# Antibody changes against a TonB C-terminal domain

The target is a TonB C-terminal domain-containing protein from Brevundimonas: MAALGAQVTPNWNLNCDMPGMDDLVIRVTVRLSADGQIIGTPRLQDTRNDPTWRAASEAMLRALRATSPFTVPDGFQAQEVPFRFETKRQCGNR

The starting antibody Fv, with heavy (HC) and light (LC) chains each numbered sequentially: VH: EVQLQQSGAELVKPGASVKLSCTSSGFTSTDYLMQWVKQRPEEGLEWIGRIDTANGDTKYDPKFQGKATITVDTSSNTAYLQLNSLTSEDTALYYCTRIIHYKGKIYSYWGQGTLVTVSA VL: DIQMTQSPASLSASVGETVTITCRASGNIYGFLSWFQQKQGKSPQLLVYSADYLADGVPSRFSGSGSGTQYSLKINSLQPEDFGTYYCQHDDFDTHTFGGGTKLEIK

Every structure and binding outcome here comes from computation, not experiment.

## Mutant 1

Q: Is the variant with HC H101F and LC G31Y predicted to bind the target worse than the starting design?

A: No, better, and it becomes the running best. In CDR-H3, F101 gives up histidine's hydrogen bond to target I38 but still rests against it, adding contact with target R65 and a backbone bond to S68. In CDR-L1, Y31 reaches a target helix that glycine missed, hydrogen-bonding to S57 and lying against E58 and L61. Either change could explain the gain.

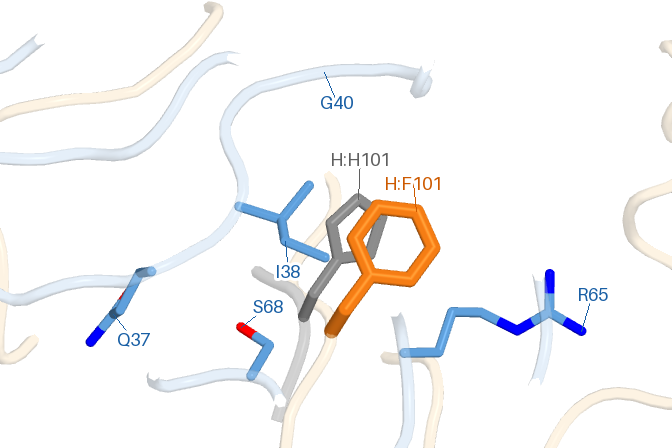
HC H101F (old side chain gray, new orange) beside target I38, G40, R65 and S68 (blue). These views use one predicted model apiece and draw its polar contacts as dashes; the text counts only contacts that most of the models share.

## Mutant 2

Q: Determine whether the variant with HC K103R and LC A51F retains, exceeds, or falls short of the running best's predicted binding.

A: It exceeds it, and both changes carry forward. HC R103 keeps the backbone bond to target S68, while the longer arginine adds hydrogen bonds to the target backbone at T67 and P69. In CDR-L2, F51 meets target E58, which alanine did not steadily touch. Both plausibly extend the interface.

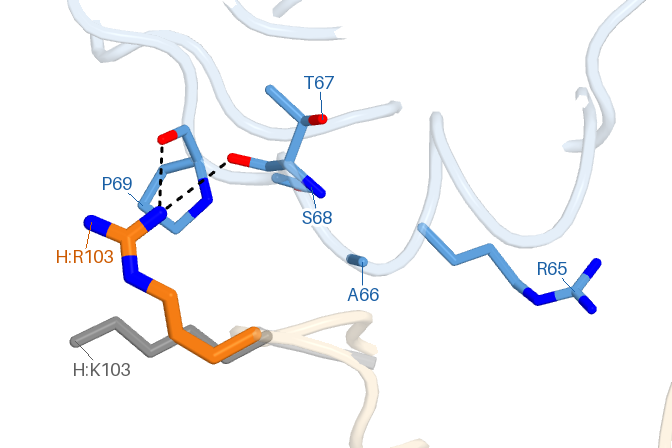
HC K103R beside target T67, S68 and P69.

## Mutant 3

Q: Is HC D31S with HC R103F predicted to be harmful or helpful?

A: Very harmful, apparently, so the running best stays. The mutant cannot be placed reliably, leaving its contacts unknown. D31, in CDR-H1, had touched target S33 and bonded to A34's backbone. Serine may be too short for that, and phenylalanine at HC 103 lacks arginine's side-chain hydrogen-bond donors.

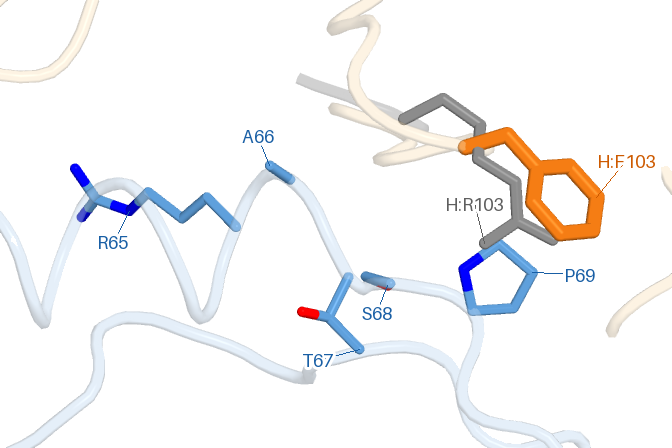
HC R103F beside target T67, S68 and P69.

## Mutant 4

Q: I'd welcome your opinion on whether HC Y32W with LC F51V pushes predicted affinity up or down.

A: Far down, and neither is kept. HC W32 only grazes target I39, as tyrosine did, while the smaller LC V51 loses contact with target E58. That loss may matter, but the contacts hardly explain so large a drop.

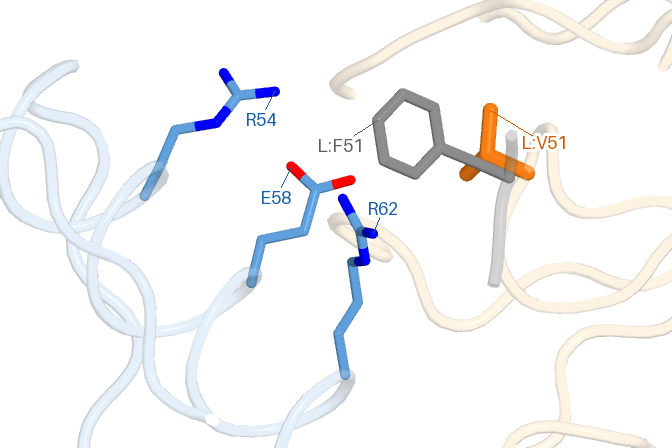
LC F51V beside target R54, E58 and R62.

## Mutant 5

Q: What would you expect HC Y32I with HC D52N to do to binding strength, if anything?

A: Probably weaken it greatly, so both are dropped. No dependable model of the complex emerges. HC Y32 had only brushed target I39, but HC D52, in CDR-H2, formed a salt bridge with R31 on a target strand. Neutral asparagine cannot supply that charge, making it the likelier, though unproven, cause.

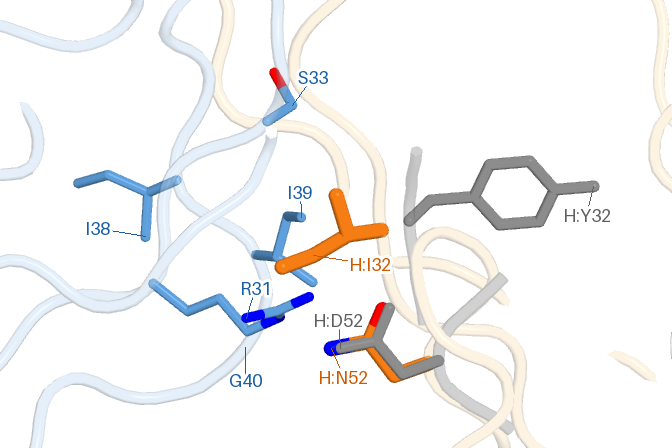
HC Y32I and D52N, laid onto the earlier pose, beside target R31 and I39.

## Mutant 6

Q: Estimate whether HC D31E with HC F101H improves, impairs, or maintains predicted binding.

A: It likely impairs it severely, and the running best stands. HC E31 preserves aspartate's contacts with target S33 and A34. HC H101 bonds to target G40's backbone but leaves R65, and nearby HC R103 loses its bonds to target T67 and P69. This hints that HC 101 suits a nonpolar side chain, although E31 could contribute.

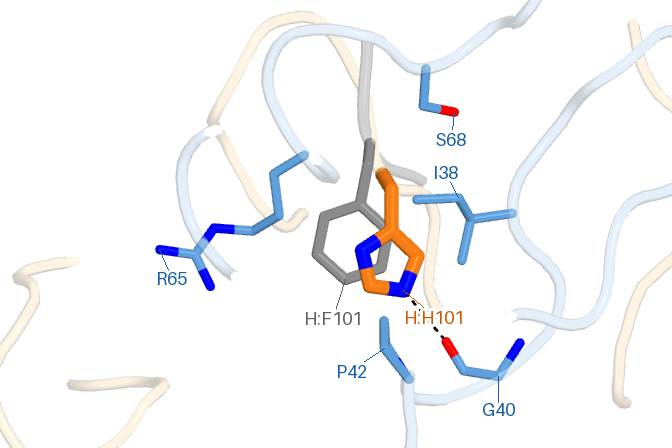
HC F101H beside target I38, G40, R65 and S68.

## Mutant 7

Q: Is the variant with HC F101I and LC N28D predicted to bind worse?

A: No, better, making it the new running best. HC I101 lets go of target I38 but keeps R65 and the backbone bond to S68, so a ring appears unnecessary. In CDR-L1, D28 trades asparagine's hydrogen bond to target N49 for a salt bridge with target R54, which LC Y30 now also touches. An acid plausibly suits this basic spot, though neither change is tested alone.

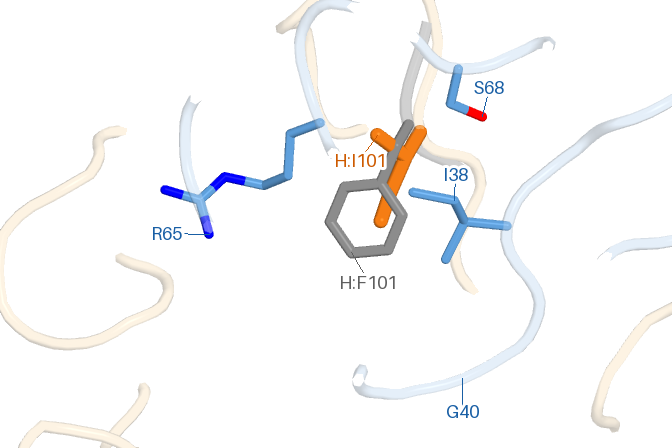
HC F101I beside target I38, R65 and S68.

## Mutant 8

Q: Determine whether the variant with LC D28N and LC Y53K retains, exceeds, or falls short of the running best's predicted binding.

A: It falls far short and is discarded. The binder shifts, and LC N28 merely skims target R54, without the salt bridge. LC Y53, in CDR-L2, had lain against target R65, whereas lysine finds no stable partner. Both changes make the binder more positive, which probably suits this arginine-rich helix poorly.

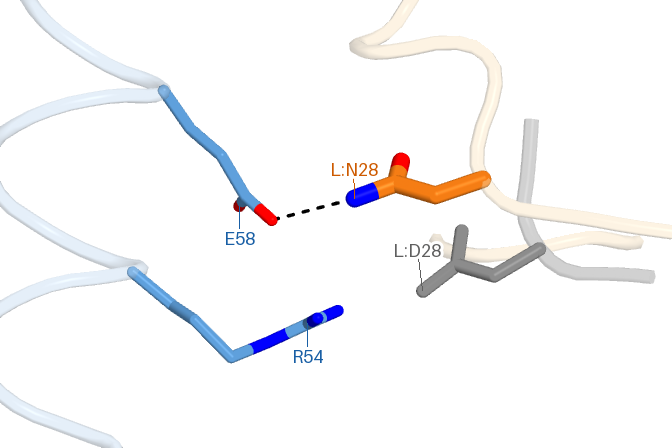
LC D28N beside target R54 and E58, with the old binder laid onto the new pose.

## Mutant 9

Q: Is HC D52E with LC S50R predicted to be harmful or helpful?

A: Strongly harmful, apparently, and neither survives. The mutant's placement is uncertain. Glutamate keeps the charge of HC D52, but its extra length may spoil the pairing with target R31. LC S50 sat just within reach of target R65, where an arginine could bring crowding and repulsion.

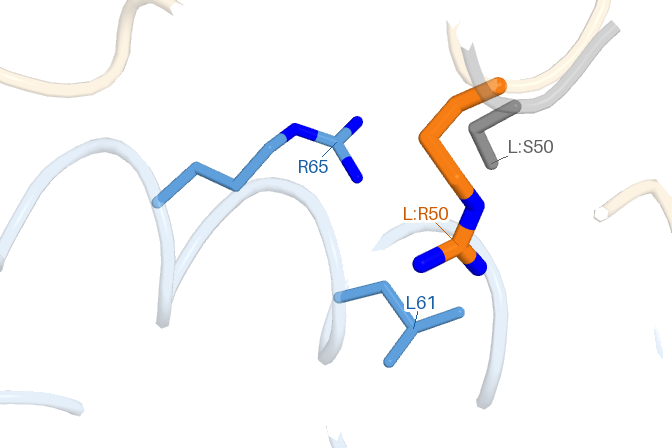
LC S50R, laid onto the earlier pose, beside target L61 and R65.

## Mutant 10

Q: In your opinion, does HC R103K with LC Y31G push predicted affinity up or down?

A: Neither direction, it seems, so the running best keeps R103 and Y31. HC K103 holds the backbone bond to target S68 but loses those to T67 and P69. LC G31 gives up target S57, E58 and L61. Unless the changes offset each other, those contacts are dispensable here, and the earlier gains may owe more to HC 101 and LC 51.

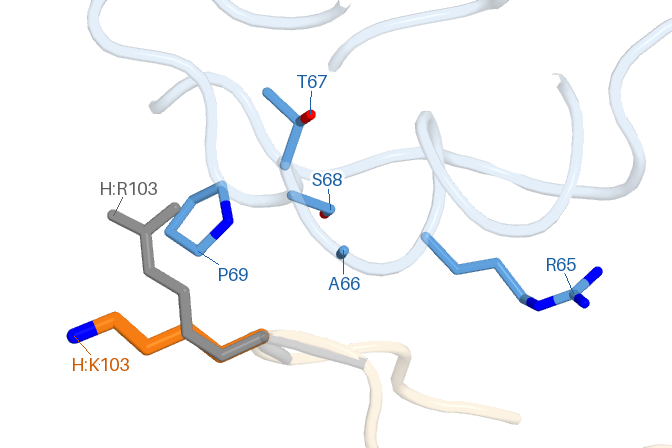
HC R103K beside target T67, S68 and P69.

## Mutant 11

Q: Kindly say what you would expect HC R103M with LC Y49A to do to binding strength.

A: Probably weaken it sharply, so both are set aside. No trustworthy arrangement is found. Methionine at HC 103 is long but lacks the charge and donors shared by lysine and arginine. Alanine at LC 49 removes a framework ring that lay against target R65. Either loss could be responsible.

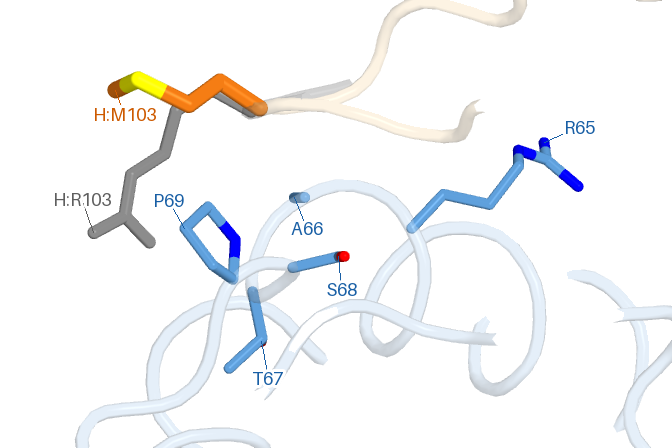
HC R103M beside target T67, S68 and P69.

## Mutant 12

Q: Estimate whether HC I106F with LC D94E improves, impairs, or maintains predicted binding.

A: It likely impairs it badly, leaving the running best in place. HC F106, in CDR-H3, presses on target R65, which isoleucine only grazed, but LC Y49 loses R65 and LC F51 loses target E58. In CDR-L3, E94 fails to keep aspartate's salt bridge with target R43. The ring may displace its neighbors, and the longer acid may fit poorly.

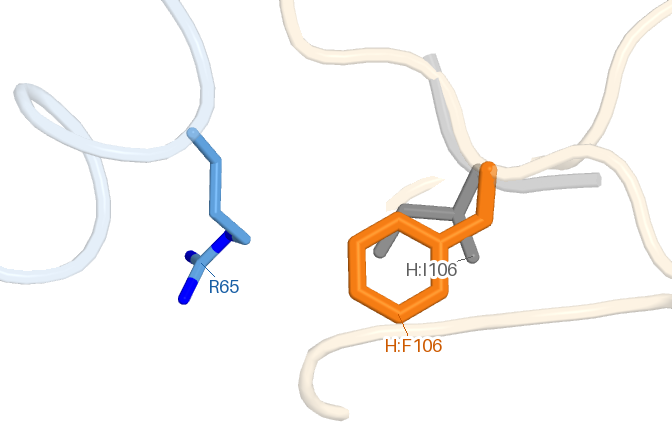
HC I106F beside target R65.

## Mutant 13

Q: Is the variant with HC I101V and LC D91N predicted to bind worse?

A: Yes, far worse, and it is not kept. Its position on the target is unresolved. Valine at HC 101 may be too short to reach target R65 as isoleucine and phenylalanine do. LC D91, in CDR-L3, scarcely met target T41, so its contacts say little about the effect of removing its charge.

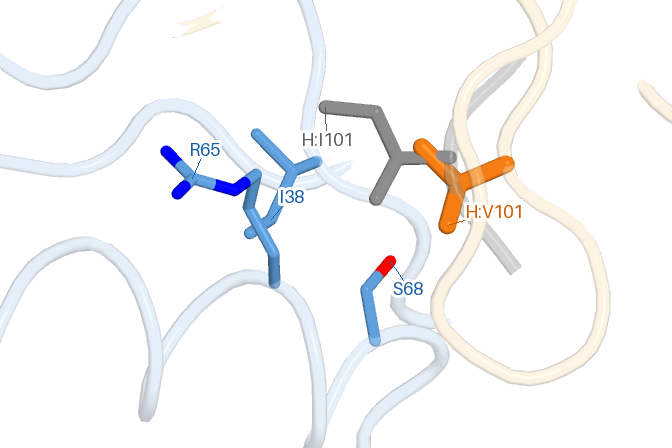
HC I101V, laid onto the earlier pose, beside target I38, R65 and S68.

## Mutant 14

Q: Determine whether the variant with HC I106R and LC F32Y retains, exceeds, or falls short of the running best's predicted binding.

A: It falls well short, and both are dropped. HC R106 swaps a faint contact with target R65 for one with T41. LC Y32, in CDR-L1, keeps target T41 and bonds to P42's backbone, but loses L44 and L61. LC D52 also loses its salt bridge with target R62. The hydroxyl may draw the ring off a nonpolar patch, and the added positive charge may hurt too.

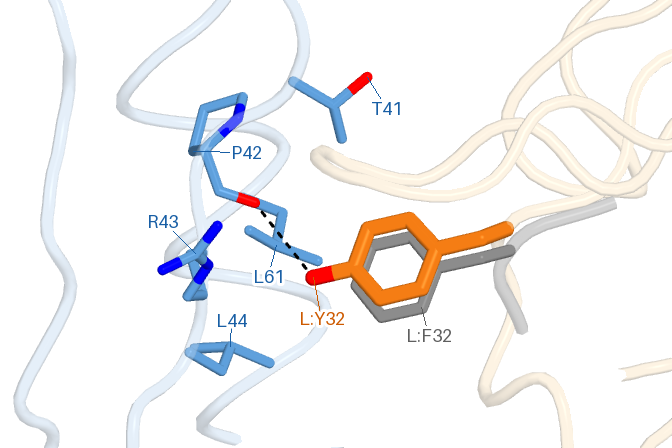
LC F32Y beside target T41, P42, L44 and L61.

## Mutant 15

Q: Is HC N55H with LC Y53H predicted to be harmful or helpful?

A: Very harmful, apparently, so the running best stands. In CDR-H2, N55 lightly touched target R31, while H55 meets target R43 and hydrogen-bonds to E80. However, LC H53 loses target R65, and the salt bridges from LC D28 to target R54 and LC D52 to target R62 disappear. These losses seem to outweigh the gains.

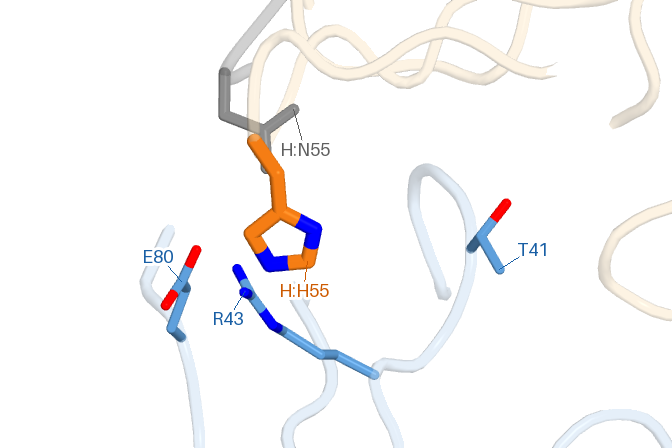
HC N55H beside target R43 and E80, with the old binder laid onto the new pose.

## The overall best

Mutant 7 is the overall best, with a confidently modelled interface and far better predicted binding than the start. It carries HC H101I and K103R, and LC N28D, G31Y and A51F.

Its sequence: VH: EVQLQQSGAELVKPGASVKLSCTSSGFTSTDYLMQWVKQRPEEGLEWIGRIDTANGDTKYDPKFQGKATITVDTSSNTAYLQLNSLTSEDTALYYCTRIIIYRGKIYSYWGQGTLVTVSA VL: DIQMTQSPASLSASVGETVTITCRASGDIYYFLSWFQQKQGKSPQLLVYSFDYLADGVPSRFSGSGSGTQYSLKINSLQPEDFGTYYCQHDDFDTHTFGGGTKLEIK

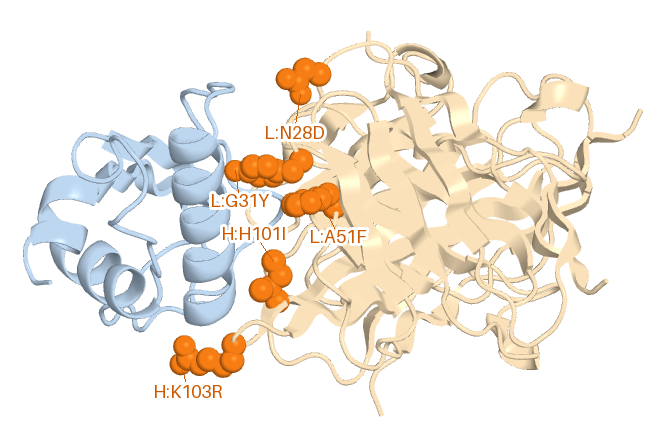
The whole complex, with the target pale blue, the binder pale orange and side chains that differ from the start as orange spheres.

## What this target wants

Because the changes come in pairs, single-position preferences remain inferences. The predictions favor aspartates facing the target's arginines: HC D52 at R31, LC D28 at R54, LC D52 at R62 and LC D94 at R43. They also favor HC D31 beside target S33 and A34.

Around target R65, they favor isoleucine or phenylalanine at HC 101 and tyrosines at LC 49 and 53. Phenylalanine suits LC 32, against target L44 and L61, and LC 51, against target E58. HC 103 appears to need lysine or arginine beside the target's S68 loop, while LC Y31 seems optional.

The predictions argue against neutralizing or lengthening the salt-bridging aspartates, adding positive charge or bulk near target R65, shrinking the rings along that helix, and gaining a hydrogen bond at the cost of nonpolar contact.